# Computed binder changes against a two-faced protein surface

A phenylalanine stands out on this site: a broad aromatic ring on an exposed strand, with charged residues around it. It belongs to a DUF4388 domain-containing protein from Gammaproteobacteria, the target here. The binder is a minibinder of 63 residues. Every structure and every outcome below is computed; none has been measured in an experiment.

Target sequence: MPDTYQPFRNYRELLTLVSTLCEEGRTGSLFVISETNSLARIVIVAGNIIHFEYRLKKGSDAIPLFREIENGSFDFKDGKVISHKPAPLPATETVLAQLGGKPVKPAAQAPAAGAGSGATRRASTAEALEQIEQQLVDVLGPMGALVWEEHLERAGGADADLDLRQLIKDVATEIDDPEKAIGFRNRLLQGLG

Starting design: SRKKKEKKRLKKDLKRLERRIKRYEAKAEAADDDDEYDTVIGQLLLSMFIYAYLQNQLEELSQ

The predicted pose of the binder on its target:
Amino acid sequence: MPDTYQPFRNYRELLTLVSTLCEEGRTGSLFVISETNSLARIVIVAGNIIHFEYRLKKGSDAIPLFREIENGSFDFKDGKVISHKPAPLPATETVLAQLGGKPVKPAAQAPAAGAGSGATRRASTAEALEQIEQQLVDVLGPMGALVWEEHLERAGGADADLDLRQLIKDVATEIDDPEKAIGFRNRLLQGLG
Amino acid sequence: SRKKKEKKRLKKDLKRLERRIKRYEAKAEAADDDDEYDTVIGQLLLSMFIYAYLQNQLEELSQ
Repeated sequence: MPDTYQPFRNYRELLTLVSTLCEEGRTGSLFVISETNSLARIVIVAGNIIHFEYRLKKGSDAIPLFREIENGSFDFKDGKVISHKPAPLPATETVLAQLGGKPVKPAAQAPAAGAGSGATRRASTAEALEQIEQQLVDVLGPMGALVWEEHLERAGGADADLDLRQLIKDVATEIDDPEKAIGFRNRLLQGLG
Repeated sequence: SRKKKEKKRLKKDLKRLERRIKRYEAKAEAADDDDEYDTVIGQLLLSMFIYAYLQNQLEELSQ
């Protein structure tokens, strides 16, 4: 009856797991907790990845973040296809190739170094939501992701017209330690400025 | 010590998850349509996964 989560020691083991589920034609939902206490949800039907979500990113946008995982734990719920919101996702072979990500020698001569300068613009709502979740997970561990999803759902979801300042204040009430709660609020409210 | 504080935190988190799991189990039994049911089941399964993860961490600390 109890769930039997399994650890993975490195990204290669995680990639092998996902690839094997696809190659075997499995159907079910794969949950992953990374070493940063971030959650992934991967839905597979008859060996085809139909949903891929990590750290509030969905579809192809989640793949680069997922590749950064170094270790963690997983559980595959065989036969359980969970509900998910659609997001663009390429064919499974392409997803697996992107997850295996053949290291291209960095196009080191490519002038990508300037891409980080975008940090001078005000954070978008999506960037702010990601920061709130990350800070909450830093304080609460994996419980932070669940608490965050509950509060976000009550506020109307990530696509709603969100009052981010109120949302930060609301989730801060979940932090029992007053010093941590104040620090959480101050860091995030400062970032909205 | 630090192990005692960590065990206490894990036990608190596990009790919170137990309440969440019971809440979502009740919601699943009361669900009126397939969309509500599927959403609730997803949350329930995720909560059970995190519960097992934290339970295992607590057991390792209690060896």

That phenylalanine is the target's Phe31. Beside it on the strands lie Ile33, Leu39, Arg41, Asp75 and Lys77. A helical part of the target adds Pro142, Met143 and Leu146, then the acids Glu149 and Glu150. Helix 1 of the binder faces the acids mainly with arginines, while helix 2 lays Leu45, Leu46, Phe49, Ile50 and Tyr53 over the nonpolar ground. The starting design is the first working design.

## Trial 1: p.Tyr24Asp and p.Tyr53Phe

Tyr24, on helix 1, only grazes the target's Glu150. Tyr53, on helix 2, packs against the target's Tyr5, Ile33, Ser73 and Pro142. The pair of changes is computed to be unfavorable, by a plain margin, and the working design stays. Phe53 keeps all four neighbors, while Asp24 finds no steady partner. An added acid near Glu150 may be part of the problem, but the two changes are not separated.

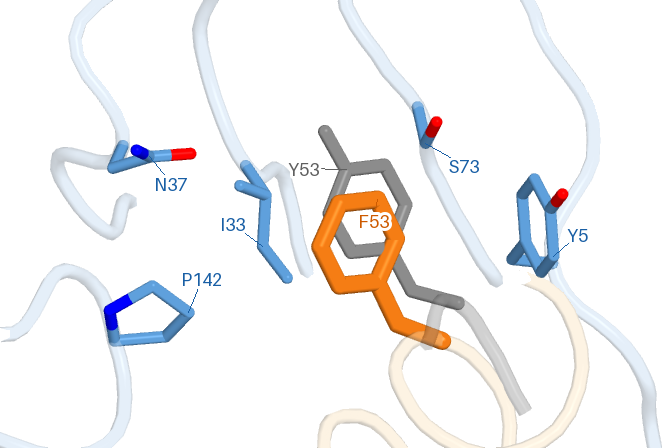
Close-up of p.Tyr53Phe with the target's Tyr5, Ile33, Asn37, Ser73 and Pro142; the old side chain is gray, the new one orange and the target's residues blue. The close-ups each come from a single predicted structure, whose polar contacts are dashed; the description keeps to bonds found in a majority of the models.

## Trial 2: p.Gly42Ile and p.Phe49Lys

Both positions are on helix 2. Gly42 lies at the fringe of the target's Phe31 and Ile82; Phe49 sits deep among Tyr5, Phe31, Val32, Ile33, Ser73, Phe74 and Asp75. The variant underperforms in silico by a wide margin and is dropped. The model no longer places it reliably, so there are no new contacts to read. Lysine swaps an aromatic ring for a charged chain, perhaps a poor trade beside Phe31 and Ile33.

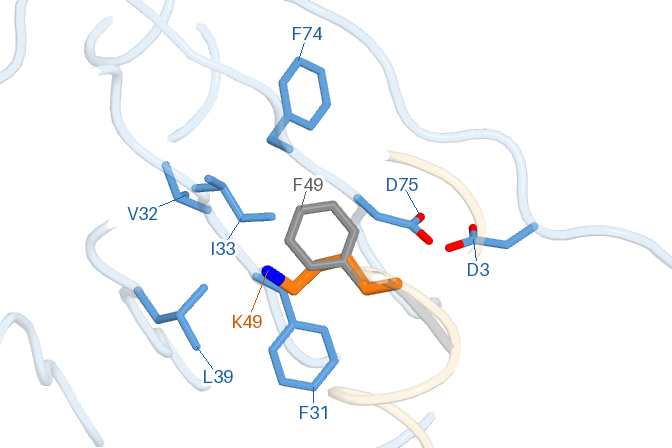
Close-up of p.Phe49Lys, laid onto the earlier design's pose, with the target's Asp3, Phe31, Val32, Ile33, Leu39, Phe74 and Asp75.

## Trial 3: p.Arg20Asn and p.Ile50Thr

Arg20, on helix 1, packs on the target's Leu146 and forms a salt bridge with Glu150. Ile50, on helix 2, packs on Leu39 and Leu146. Together the changes are predicted to impair binding severely, and the working design is kept. No dependable pose emerges. The variant gives up a positive charge facing an acid and a nonpolar side chain facing two leucines; either loss could matter.

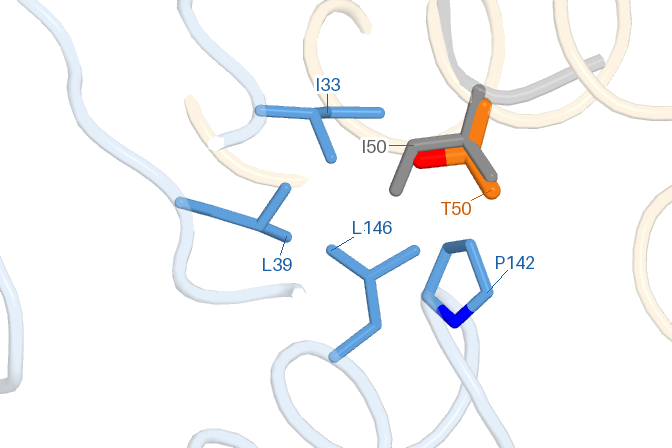
Close-up of p.Ile50Thr with the target's Ile33, Leu39, Pro142 and Leu146.

## Trial 4: p.Asp13Phe, p.Arg20Asn and p.Phe49Asn

Asp13, on helix 1, packs on the target's Met143. Arg20 holds Glu150 and Leu146, and Phe49 covers the strands around Phe31. The triple variant is far inferior by the score, so nothing is carried forward. Its placement is too uncertain to show what Phe13 does, and the three effects cannot be told apart. Losing the arginine's charge beside Glu150 is one plausible contributor.

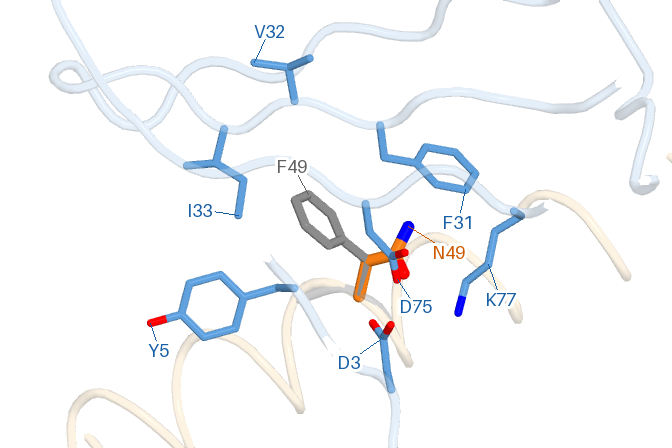
Close-up of p.Phe49Asn, laid onto the earlier design's pose, with the target's Asp3, Tyr5, Phe31, Val32, Ile33, Asp75 and Lys77.

## Trial 5: p.Arg20Pro, p.Gln43Val and p.Phe49Met

Here Arg20 and Phe49 change again, along with Gln43 on helix 2, which hydrogen-bonds to the target's Glu149. The modelled interaction gets much weaker, and the working design remains. Again the complex has no trustworthy geometry. Proline within a helix commonly disrupts it, which probably hurts here whatever the other two changes do.

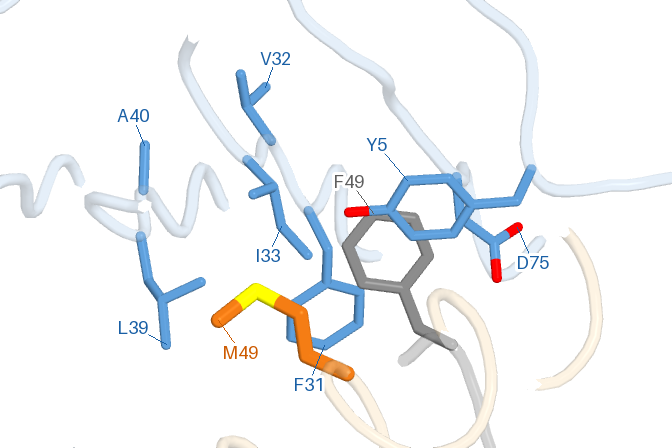
Close-up of p.Phe49Met with the target's Tyr5, Phe31, Val32, Ile33, Leu39, Ala40 and Asp75.

## Trial 6: p.Arg20Ser and p.Asp38Ala

Arg20 makes its salt bridge with the target's Glu150 and packs on Leu146; Asp38, at the start of helix 2, just brushes Ser83. The variant is computed to be highly unfavorable and is set aside. Ser20 still hydrogen-bonds to Glu150, and Ala38 now packs on Ser83 and His84. Arg16 also reaches Glu150, yet Leu46 and Ile50 lose Leu146. A short, neutral serine likely makes a poor stand-in for arginine.

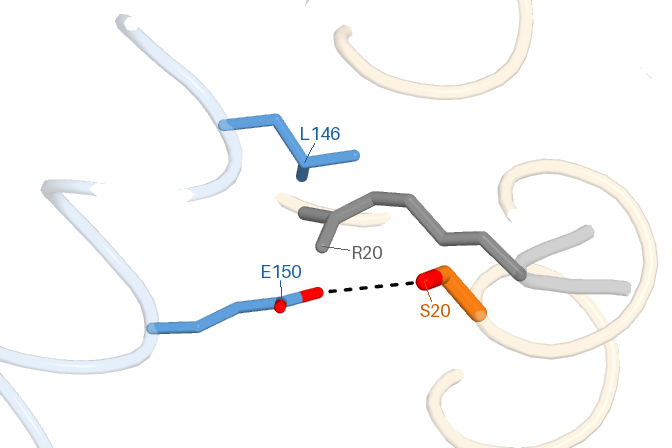
Close-up of p.Arg20Ser with the target's Leu146 and Glu150.

## Trial 7: p.Leu46Ala and p.Phe49Met

Leu46, on helix 2, packs on the target's Phe31, Leu39 and Leu146, next to the ground covered by Phe49. This pair underperforms in silico by a large margin, leaving the working design unchanged. Ala46 keeps only Phe31. Met49 packs on Tyr5, Phe31, Ile33, Leu39 and Phe74, and its backbone hydrogen-bonds to Tyr5. Alanine's small size probably leaves nonpolar surface uncovered.

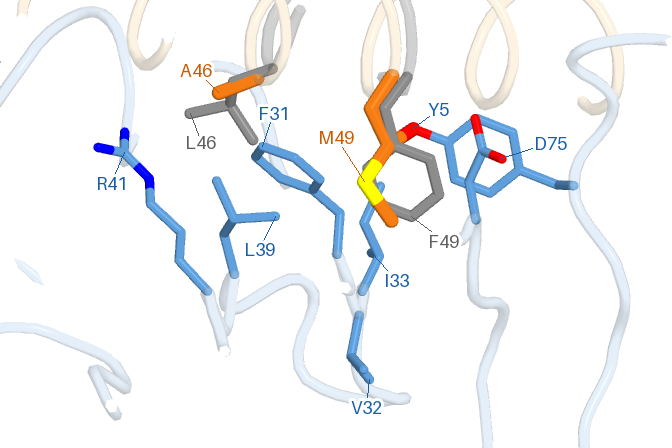
Close-up of p.Phe49Met and p.Leu46Ala with the target's Tyr5, Phe31, Val32, Ile33, Leu39, Arg41 and Asp75.

## Trial 8: p.Leu17Trp and p.Thr39Ile

Leu17, on helix 1, packs on the target's Met143, while Thr39, on helix 2, has only a marginal touch on Ser83. The combination is predicted to impair binding badly, so it goes no further. The model cannot settle on a pose. Tryptophan is much bulkier than leucine and may not fit the space over Met143.

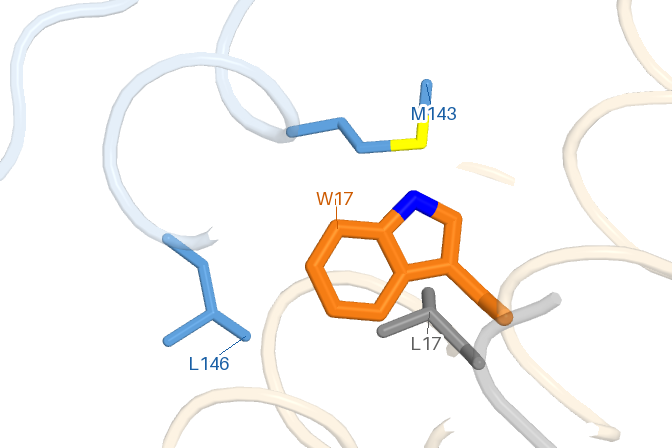
Close-up of p.Leu17Trp with the target's Met143 and Leu146.

## Trial 9: p.Leu17Lys and p.Ala52Lys

Leu17 packs on the target's Met143; Ala52, on helix 2, packs on Asp3. Each becomes lysine. The result is far inferior by the score, and the working design stands. With no confident placement, neither lysine's partners can be read. A charge at position 17 sits poorly with nonpolar Met143, which may explain some of the loss.

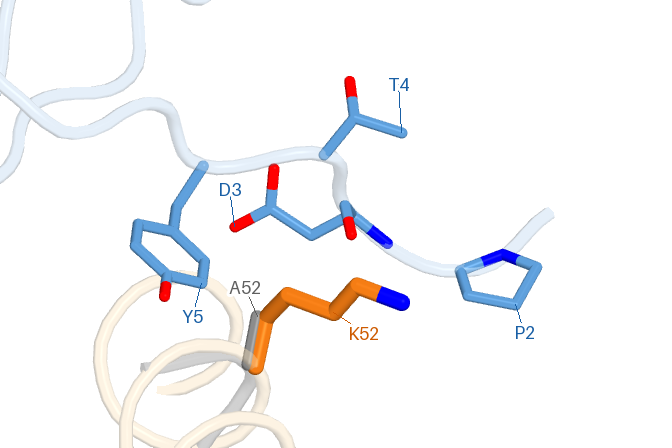
Close-up of p.Ala52Lys, laid onto the earlier design's pose, with the target's Pro2, Asp3, Thr4 and Tyr5.

## Trial 10: p.Gln43Glu and p.Tyr53Trp

Gln43 hydrogen-bonds to the target's Glu149, and Tyr53 packs on Tyr5, Ile33, Ser73 and Pro142. The double variant outperforms in silico by a plain margin and becomes the working design. The pose shifts. Glu43 forms a salt bridge with the target's Arg41, despite lying near Glu149, and Trp53 packs on Ile33, Asn37 and Pro142. The new charge pairing may help, as may the larger ring; the trial does not divide the credit.

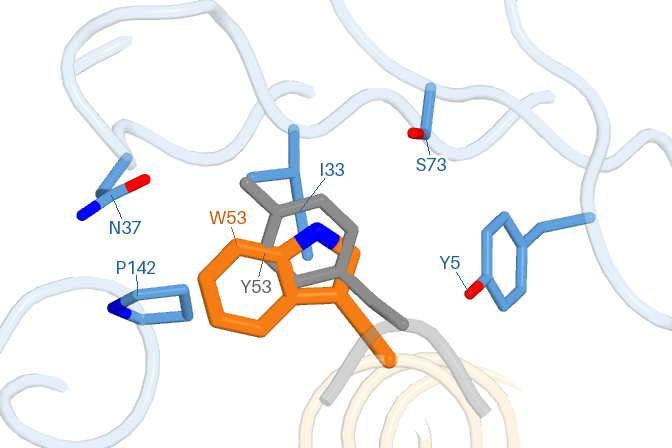
Close-up of p.Tyr53Trp with the target's Tyr5, Ile33, Asn37, Ser73 and Pro142.

## Trial 11: p.Arg16Lys and p.Arg20Glu

Both residues are on helix 1. In the working design Arg16 packs on the target's Met143 and Val147 and bridges Glu150 and Glu174; Arg20 bridges Glu149 and packs on Leu146. The changes are computed to be strongly unfavorable and are discarded. No reliable pose remains. Glu20 would place an acid before acids, so repulsion is the likely trouble, although Lys16 is not tested alone.

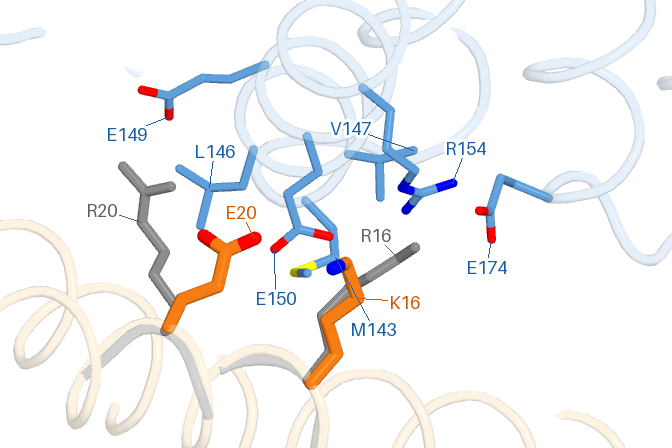
Close-up of p.Arg16Lys and p.Arg20Glu, laid onto the earlier design's pose, with the target's Met143, Leu146, Val147, Glu149, Glu150, Arg154 and Glu174.

## Trial 12: p.Leu45Gln and p.Leu46Ile

These neighbors on helix 2 share the target's Phe31; Leu45 also packs on Lys77, and Leu46 on Leu39. The modelled interaction gets far weaker, and the working design is retained. Gln45 keeps Phe31 but loses Lys77. Ile46 packs on Phe31 and Arg41, no longer on Leu39. Glutamine's polarity may suit the aromatic surface less well, while Ile46 differs from leucine in shape rather than size.

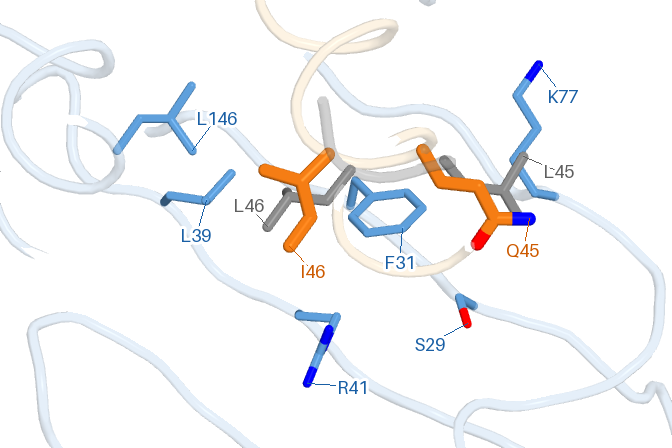
Close-up of p.Leu46Ile and p.Leu45Gln with the target's Ser29, Phe31, Leu39, Arg41, Lys77 and Leu146.

## Trial 13: p.Phe49Leu and p.Leu54Phe

Phe49 packs across Tyr5, Phe31, Val32, Ile33, Leu39, Phe74 and Asp75 of the target, and Leu54, farther along helix 2, packs on Met143. The variant is far inferior by the score and is not adopted. Leu49 holds only Phe31, Ile33 and Asp75; Phe54 still packs on Met143. The smaller side chain at 49 covers less, a likely part of the cost.

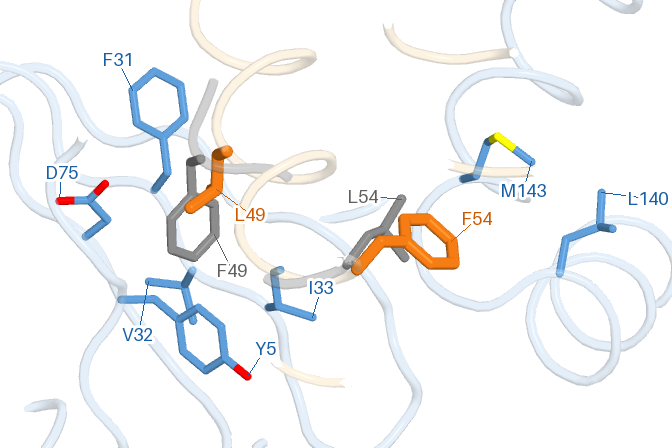
Close-up of p.Phe49Leu and p.Leu54Phe with the target's Tyr5, Phe31, Val32, Ile33, Asp75, Leu140 and Met143.

## Trial 14: p.Arg20Tyr and p.Glu43Asp

Arg20 bridges the target's Glu149 and packs on Leu146; Glu43 bridges Arg41. The pair is predicted to impair binding, plainly but not drastically, and the working design holds. Tyr20 packs on Leu146, Val147 and Glu150 and hydrogen-bonds to Glu150, while Asp43 keeps the bridge to Arg41. Losing a positive charge beside two acids probably costs more than the ring returns.

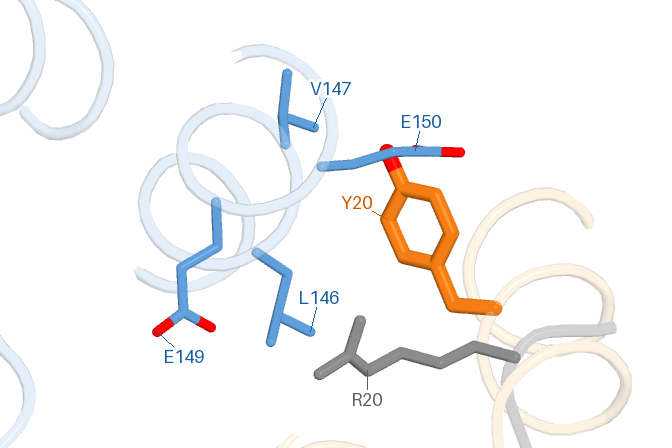
Close-up of p.Arg20Tyr with the target's Leu146, Val147, Glu149 and Glu150.

## Trial 15: p.Asp13Met and p.Leu54Tyr

Asp13, on helix 1, and Leu54, on helix 2, both pack on the target's Met143. Changed together, they are computed to be favorable, by a plain margin, and the variant becomes the working design. Met13 stays on Met143. Tyr54 packs on Pro142 and Met143, and its side chain hydrogen-bonds to the backbone of Leu140 and Met143. Tyrosine can both pack and hydrogen-bond, a plausible gain, though Met13 may share in it.

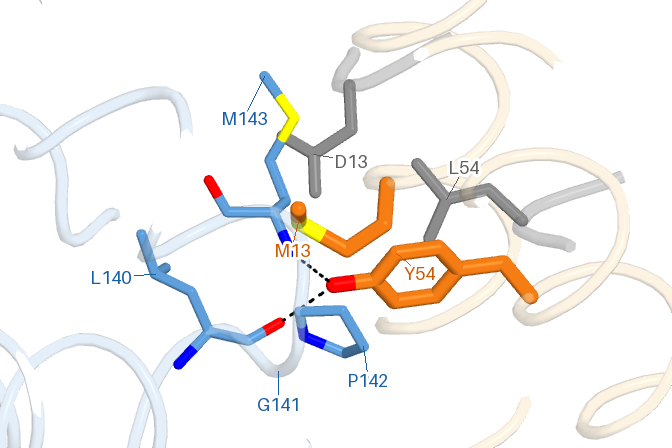
Close-up of p.Leu54Tyr and p.Asp13Met with the target's Leu140, Gly141, Pro142 and Met143.

## Trial 16: p.Phe49Thr, p.Ile50Val and p.Ala52Lys

All three are on helix 2. Phe49 covers the target's Phe31, Ile33 and Asp75 with their neighbors, Ile50 packs on Pro142 and Leu146, and Ala52 scarcely meets Thr4 and Tyr5. The triple variant is superior by the score, again plainly, and is carried forward. Thr49 packs on Tyr5, Phe31, Ile33 and Asp75 and hydrogen-bonds to Asp75. Val50 packs on Leu39, Pro142 and Leu146. Lys52 bridges Asp3 and Asp75, though Lys77 is close. Opposite charges offer a likely reason, but no single change is isolated.

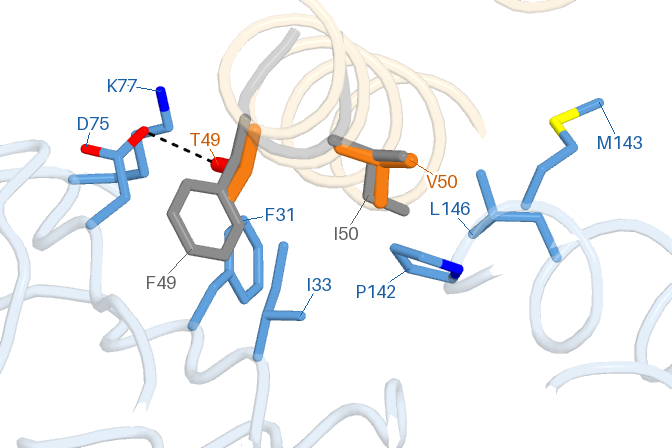
Close-up of p.Phe49Thr and p.Ile50Val with the target's Phe31, Ile33, Asp75, Lys77, Pro142, Met143 and Leu146.

## Trial 17: p.Met13His and p.Val50Gln

Met13 packs on the target's Met143, and Val50 on Leu39, Pro142 and Leu146. The variant underperforms in silico by a wide margin, so the working design is unchanged. It has no settled pose. Both changes put polar side chains against nonpolar residues, a probable mismatch.

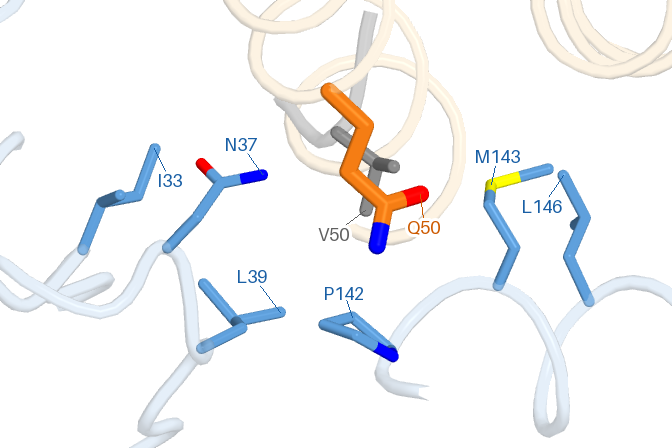
Close-up of p.Val50Gln with the target's Ile33, Asn37, Leu39, Pro142, Met143 and Leu146.

## Trial 18: p.Arg20Tyr, p.Asp38Glu and p.Thr49Ser

Arg20 bridges the target's Glu150, Asp38 barely reaches Ser83, and Thr49 packs on Tyr5, Phe31, Ile33 and Asp75 while hydrogen-bonding to Asp75. The three changes are predicted to impair binding greatly, and they are rejected. Tyr20 hydrogen-bonds to Glu150, and Glu38 remains peripheral. Ser49 hydrogen-bonds to Tyr5 and Asp75 but packs only on Phe31. The lost charge at 20 and the lost packing at 49 may both contribute.

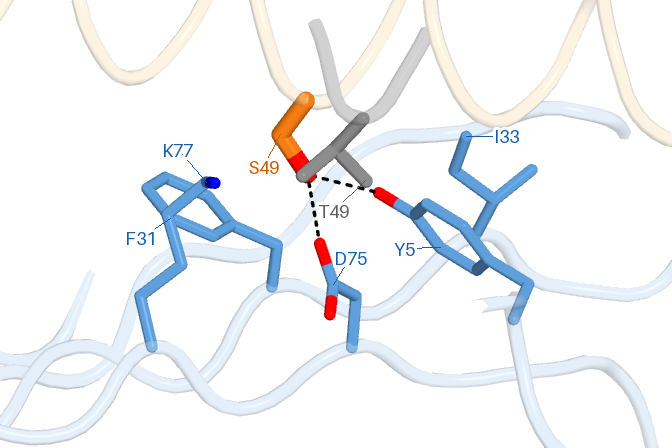
Close-up of p.Thr49Ser with the target's Tyr5, Phe31, Ile33, Asp75 and Lys77.

## The best design

The working design from trial 16 is the overall best, and it is computed to be far superior to the starting design. It carries p.Asp13Met, p.Gln43Glu, p.Phe49Thr, p.Ile50Val, p.Ala52Lys, p.Tyr53Trp and p.Leu54Tyr.

Final sequence: SRKKKEKKRLKKMLKRLERRIKRYEAKAEAADDDDEYDTVIGELLLSMTVYKWYQNQLEELSQ

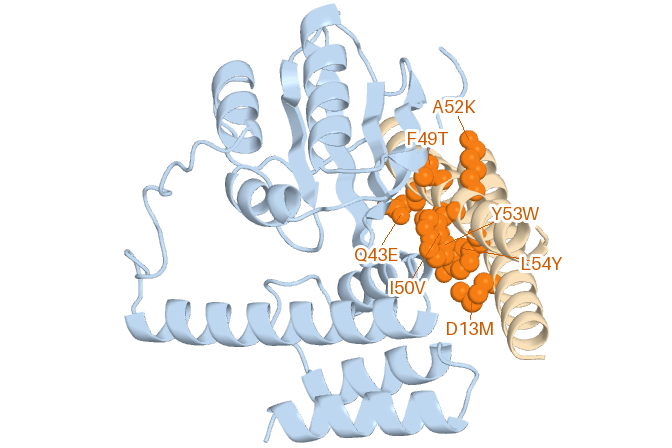
The whole final complex, with the target pale blue, the binder pale orange and the side chains that differ from the start shown as orange spheres.

## What this target wants from a binder

The predictions favor a binder with two kinds of surface. On helix 1, positive charge should face the target's acids. Arg20 is the most tested case: asparagine, proline, serine, glutamate and tyrosine all appear there in losing variants, always with other changes. Arg16, Arg23 and Lys12 also form salt bridges in the best design. Between them, nonpolar Met13 and Leu17 suit Met143; the variants with tryptophan or lysine at 17 fare far worse.

On helix 2, the predictions favor leucine at 45 and 46 and a compact nonpolar residue at 50, where valine is accepted but the variants with threonine or glutamine fail. Position 53 favors a broad aromatic ring, with tryptophan in the best design, and 54 favors tyrosine. Glutamate at 43 pairs with Arg41, and lysine at 52 pairs with Asp3 and Asp75. That lysine also appears in a losing pair with p.Leu17Lys, so its value may depend on context.

Position 49 resists a simple rule. Threonine is in the best design, yet variants with lysine, asparagine, methionine, leucine or serine lose, and the contacts do not fully explain why. Overall, the predictions advise against acids facing Glu149 and Glu150, polar side chains over Leu39 and Leu146, and proline within helix 1. Most changes were tried in company, so these lessons are best treated as leads for single-change tests.